# Designing a minibinder against putative major capsid protein A

A phenylalanine, the only aromatic residue in the strands of the binding site, stood out among the helices and loops of this target, putative major capsid protein A. The starting binder was a helical miniprotein of 66 residues.

Target sequence (possibly one domain of the protein): MKLSKLETNELVQLIQNAPKEAKGQVIIESVQKLLDDKLESIVNEYQSMAKEVSANNQLFDKYGLRNLSAEEHGFYELITDPMQASHGFTKGKQEDLIPTSITNYVFEDLKQSRPLFQYIDWSPAGVKKWILAEKVGKAAWGALDETITKEITAQLEIIDFEIHKLAAFALIPLGIIELGHEWVDKYVREVLLEVNEEGLEEGIIAGNGKNAPVGMIKNLKGNVQSGVYPDADAVEIKSFTAEALAPHLATLSDGGKRTLSKLVLIVNPSDYFTKVLPATTYLSAIGEYRQVLPFNIEIVQATSVPQNKAILYVPMGYSAGISRMGLYESDEFKFLDHVRAFKVVTYGNGRLKKQNMTVLLNITKLAPLAFNVKDLGVGA

Starting binder: SELVESAKELLRKFRFGEIPASEVMKEVERLGQSDDPQVVKGALNLAIALFFNATDEEFRELMENN

This is the structural model for those sequences.
Amino acid sequence: MKLSKLETNELVQLIQNAPKEAKGQVIIESVQKLLDDKLESIVNEYQSMAKEVSANNQLFDKYGLRNLSAEEHGFYELITDPMQASHGFTKGKQEDLIPTSITNYVFEDLKQSRPLFQYIDWSPAGVKKWILAEKVGKAAWGALDETITKEITAQLEIIDFEIHKLAAFALIPLGIIELGHEWVDKYVREVLLEVNEEGLEEGIIAGNGKNAPVGMIKNLKGNVQSGVYPDADAVEIKSFTAEALAPHLATLSDGGKRTLSKLVLIVNPSDYFTKVLPATTYLSAIGEYRQVLPFNIEIVQATSVPQNKAILYVPMGYSAGISRMGLYESDEFKFLDHVRAFKVVTYGNGRLKKQNMTVLLNITKLAPLAFNVKDLGVGA
Amino acid sequence: SELVESAKELLRKFRFGEIPASEVMKEVERLGQSDDPQVVKGALNLAIALFFNATDEEFRELMENN
């Protein structure tokens, strides 16, 4: 029986009605069917857009198509017909690099894909400077001459900055391949964006440091075991009053050495609605709900923040970068007809510039905002 | 909601290499045994996430063992 076009609820019923010993197989078949239906829908959408562009070439830019360079055409020839490419894919052991022009294009979109990413210091040079500062130590900065600085910089440039490897499958339908390289380019850029945005956010927030960035919730000064950083200790907070936040603002100011103009409070969306919104919202005298926080604190939602935790963060206090992306073909999805399956590998690095760029808060006991109406200044 | 957060934590550990794919698949199968359709939907979503985040070797093992 073909399961195409079944809704998720129907698949849930099939799983529930299956014998206990067969439920695992039915779940796997349901995943296969959902993938097949999604890919068919995408192909139909792309074919429809391609017909419209053929009838009106002004839609070319509207649909995100672009003229491709010779290097980009060669790359897309590799992923659509590897037997005609100059060297073919490496035999699944070493990925072929995605052209820098494509990677840069995806990276610019990636910076805008999540609210958190606008507050990340996206600089490979920033990551190199951070490593240099740690190697040299604070006492040596003012005493370094040009020769010592060049020697240390040369040693750091030998060190591979590639400590994070995000891997995921990219499924490229033959129906899109047949439309030509410009359509393949649009699809691939969208897939690379989708693959990287969630994984990169997870790494920046909660990465353990081994084959991943060192997440914001990790303790940089903790006991690192086999490259894995321990979690930072969360500090309990029961309200977002100025008095409750003041010690943490003091920590983030680095003992007065750092002028704070803005902070970001990073929270899980579930905790935002169940804990943070009630703790920051009141009903005004004119019947309007208003949200208040002391100081200039912007609330940012991120799905990767653990439940009952919140991160009070200094903007640009986390350095991160993507050094390269690679792609290699995989046979693992042969059960899906009419697709070419590729594994996307992203290499990058990230960590807090200093431990006190964040304070990790435990908001389990965060109380709703309570006001005495008389204290709101309606006195006669 | 505790099941959803437990599944997210399990997937995070898997993505960062702290647990093997087989441990995630055991949770998928456990959730799939539920009489609650929302829990079974969670099992389906967890299985999708597992398949897209597995290595080539892990994926082959999952397909061969199921």

All structures and binding effects here were computed, and none was measured.

1. L44Y, in helix 3 of the binder, lowered predicted affinity. The leucine had rested against the target's L34, whereas the tyrosine candidate could not be placed reliably on the target. A larger, polar-tipped ring may have fitted poorly against this hydrophobic helix. The starting design remained the running best.

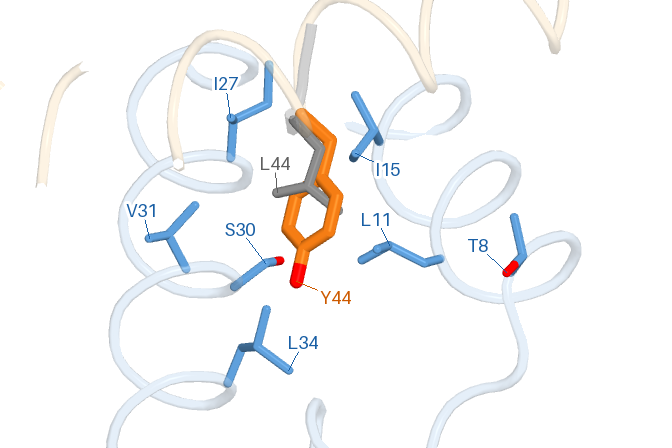
L44Y is shown near target L11, I15, V31 and L34, with the old side chain in gray, the new one in orange and target residues in blue. Throughout, dashed lines are the polar contacts of just the one model drawn; the description keeps to bonds found in a majority of the models.

2. With K41E, also in helix 3, predicted affinity rose sharply. The lysine had lain against target T8 and V12, while the glutamate kept T8 and formed a salt bridge with target K5, so the charge reversal probably suited this positive spot. Elsewhere, binder I48 reached target L3, and binder F52 gained both packing and a backbone-to-backbone hydrogen bond with F169, the target's strand phenylalanine. This candidate became the running best.

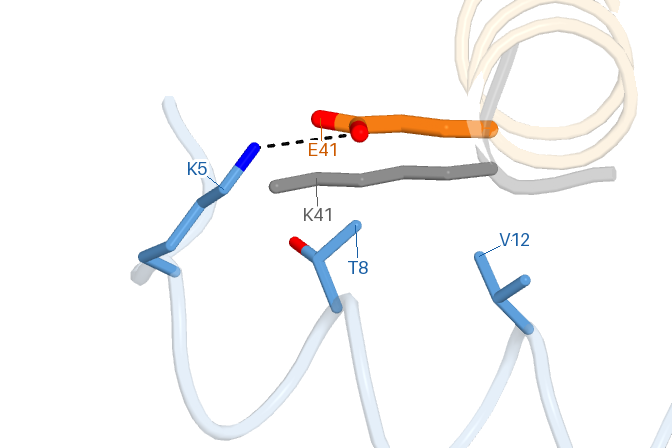
K41E is shown with target K5, T8 and V12.

3. Predicted affinity fell with F51Y, further along helix 3. The phenylalanine had contacted target I28 and V31; the tyrosine kept V31 but traded I28 for Q32 and F335. The backbone hydrogen bonds from binder F52 to target F169 and from binder A54 to target K343 also disappeared. Accommodating the hydroxyl may have shifted this part of the binder, and the substitution was dropped.

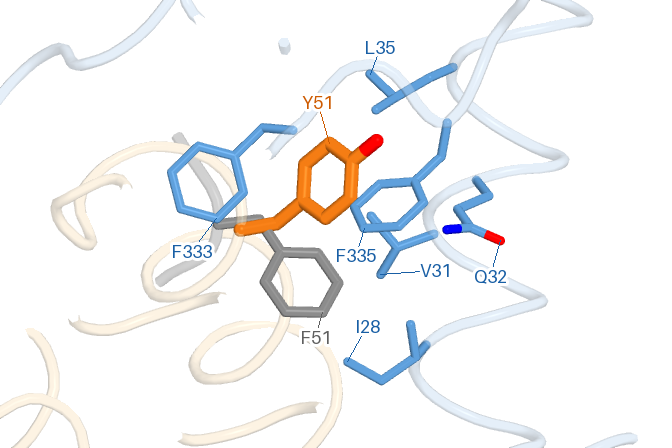
F51Y is shown among target I28, V31, Q32, L35, F333 and F335.

4. Q33Y, in helix 2, brought a fall in predicted affinity. The glutamine had touched target K23 and hydrogen-bonded to the backbone of target K20. The tyrosine lay against both lysines without that bond, a possible cost that new contacts elsewhere, from binder R12 to the target S304 backbone and from binder L44 to target I15, did not offset. Q33 stayed.

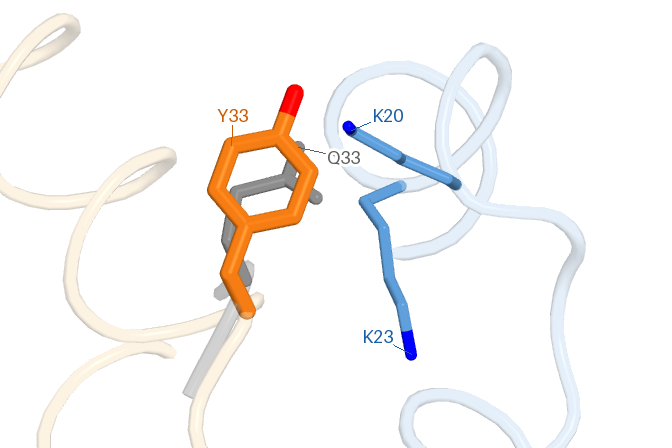
Q33Y is shown beside target K20 and K23.

5. The helix 2 substitution E29D reduced predicted affinity. Glutamate had covered target G24, which the shorter aspartate only grazed. Binder E18 also lost its hydrogen bond to target N208, although binder R15 gained packing against target E202. Aspartate's poor helix-forming tendency may have mattered as much as its reach. The running best was unchanged.

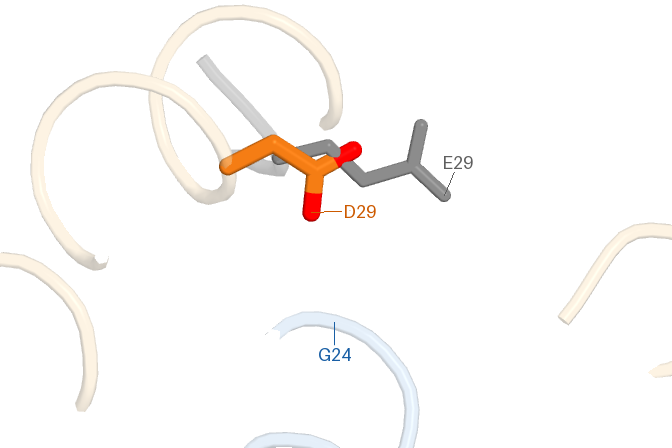
E29D is shown opposite target G24.

6. When F59Q was made in helix 4, predicted affinity fell. The ring had nestled against target E332, F333 and F335, whereas glutamine touched E332 and F169. The backbone bond between binder F52 and target F169 was lost, as were the contacts of binder I48 with target L3 and binder F51 with target I28. A polar amide was probably a poor replacement in this aromatic cluster, and F59 was retained.

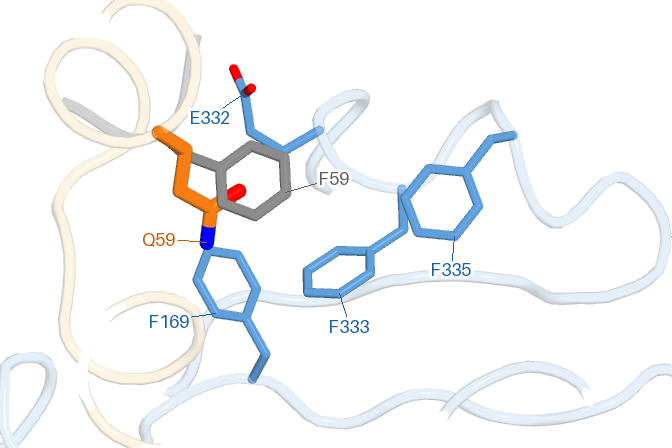
F59Q is shown with target F169, E332, F333 and F335.

7. L44Y, this time in the design carrying E41, made predicted affinity fall steeply. Here the leucine had contacted target L11, and tyrosine again left the binder without a dependable modelled position. The same behavior in both backgrounds suggested limited room or little tolerance for a hydroxyl. Leucine was kept.

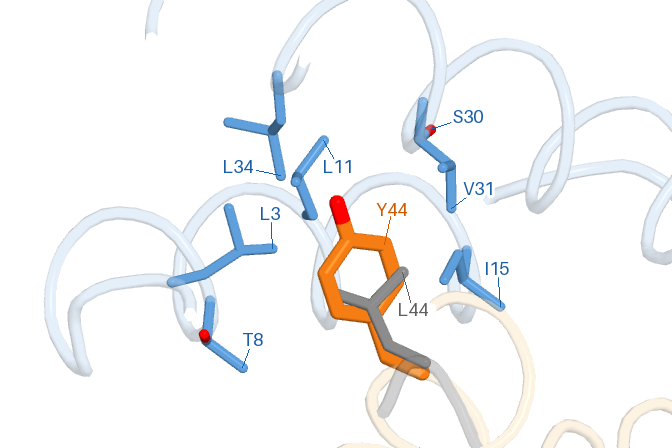
L44Y is shown amid target L3, L11, I15, V31 and L34.

8. Predicted affinity went down with E18H, in the loop after helix 1. Like the glutamate, the histidine hydrogen-bonded to target N208, and it added packing there and a bond to the backbone of target K210. These contacts did not explain the outcome. The candidate was set aside.

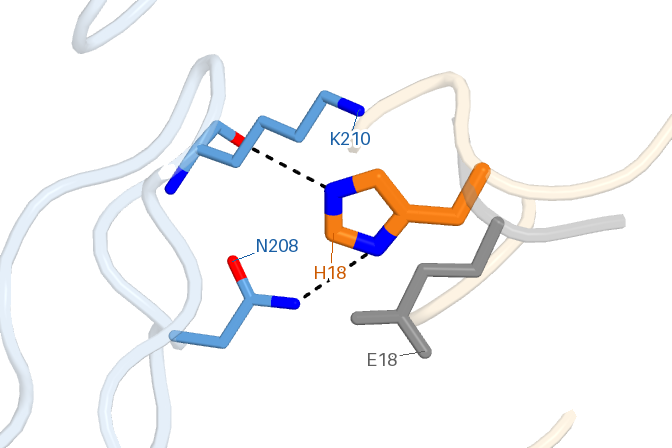
E18H is shown next to target N208 and K210.

9. Together, R12F in helix 1 and M25F and E29V in helix 2 raised predicted affinity. Binder F12 lay against target E202 and A206, as the arginine had. Binder F25 kept the methionine's contact with target I28 and added G24, while binder V29 only brushed target G24 and I27, where glutamate had sat against G24. Binder Q33 lost its bond to the target K20 backbone, so that bond appeared dispensable here. Greater hydrophobic burial may have helped, but no substitution could be credited individually. All three entered the running best.

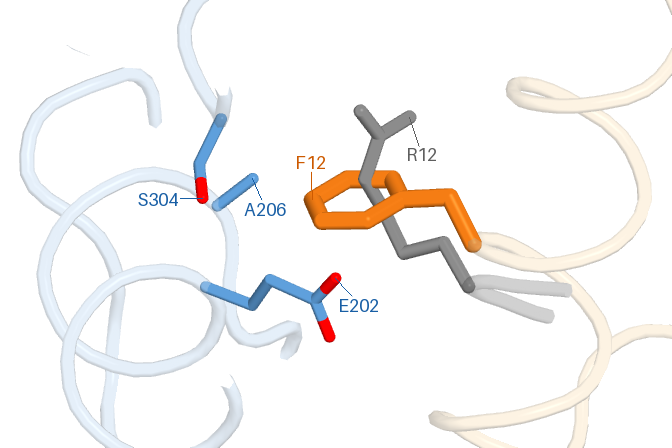
R12F is shown with target E202, A206 and S304.

10. A large fall in predicted affinity followed D56Q, in helix 4. The aspartate had sat against target E332 despite their shared negative charge, and the glutamine made only glancing contact with target E329, S330 and E332. The close fit of the short side chain apparently mattered more than relief from repulsion. D56 stayed.

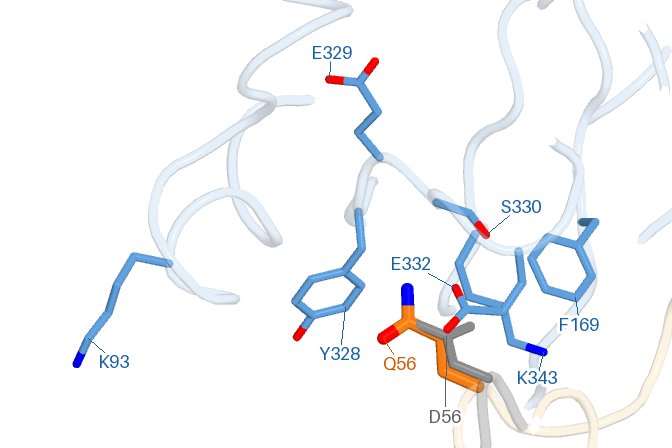
D56Q is shown near target E329, S330, E332 and K343.

11. E5M, in helix 1, left predicted affinity about the same. Glutamate and methionine both leaned on target Q307, suggesting that this contact depended little on charge. The running best kept E5.

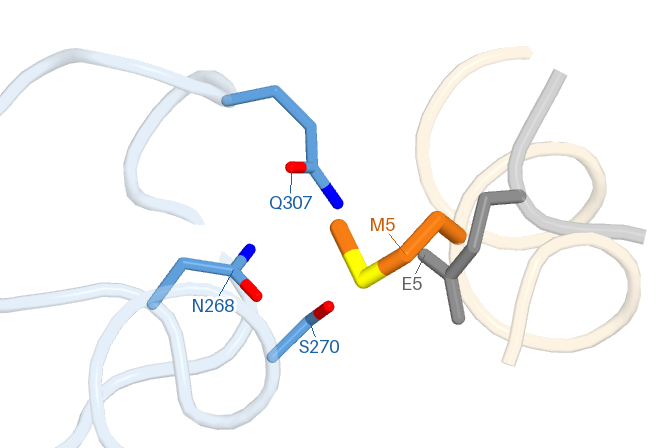
E5M is shown with target N268, S270 and Q307.

12. Predicted affinity declined with F16S, in helix 1. The phenylalanine had rested on target A212, whereas serine scarcely reached target N208, and binder F12 lost contact with target E202. Removing the ring probably uncovered a shallow surface of small residues and loosened the neighboring packing. F16 was retained.

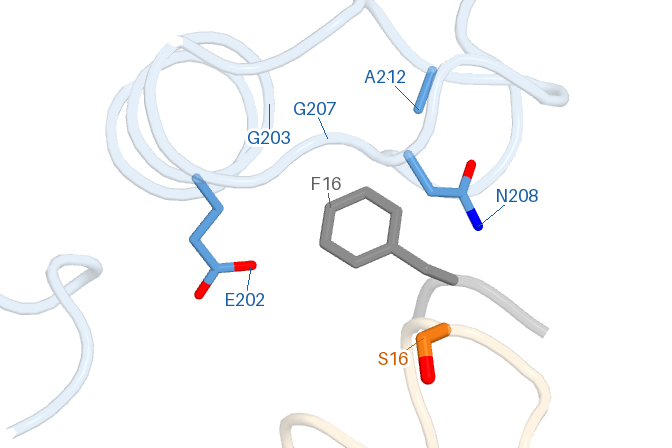
F16S is shown with target E202, G203, G207, N208 and A212.

13. F52L, in helix 3, produced a rise in predicted affinity. The phenylalanine had touched target M1, L35, F169 and L171. Leucine packed only against L35 but preserved the backbone bond to F169, and binder D56 gained contact with target S330. The smaller side chain may have let the adjoining helix settle better, though the contacts left this uncertain. This candidate became the running best.

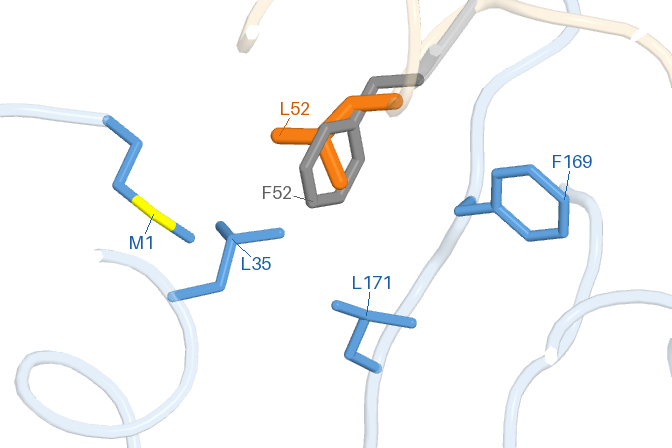
F52L is shown among target M1, L35, F169 and L171.

The best design overall carried R12F, M25F, E29V, K41E and F52L. Its predicted affinity was far above that of the starting binder, and its interface was modelled with confidence.

Final binder: SELVESAKELLFKFRFGEIPASEVFKEVVRLGQSDDPQVVEGALNLAIALFLNATDEEFRELMENN

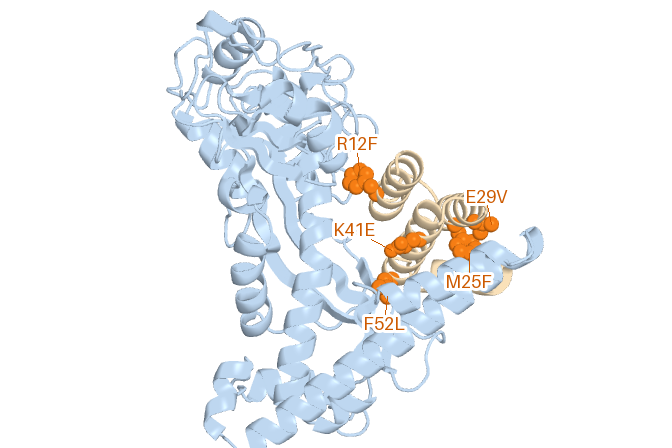
The final complex is shown with the target in pale blue, the binder in pale orange and the side chains that differ from the start as orange spheres.

The predictions favored a hydrophobic face on binder helix 3, with L44, I48, F51 and L52 against the target's N-terminal helices, and an acidic residue at binder position 41 facing target K5. Leucine was preferred to phenylalanine at 52, with its backbone still bonded to target F169. Aromatic rings suited binder position 59, against target F169, F333 and F335, and position 16, over target G203 and A212. Binder position 56 favored the short aspartate, which in the final model hydrogen-bonded to target S330 and the D331 backbone. Hydrophobic residues at binder positions 12, 25 and 29 were favored as a set.

On the binder, the predictions argued against tyrosine at 33, 44 or 51, serine at 16, histidine at 18, aspartate at 29 and glutamine at 56 or 59. Extra contacts alone did not guarantee higher predicted affinity.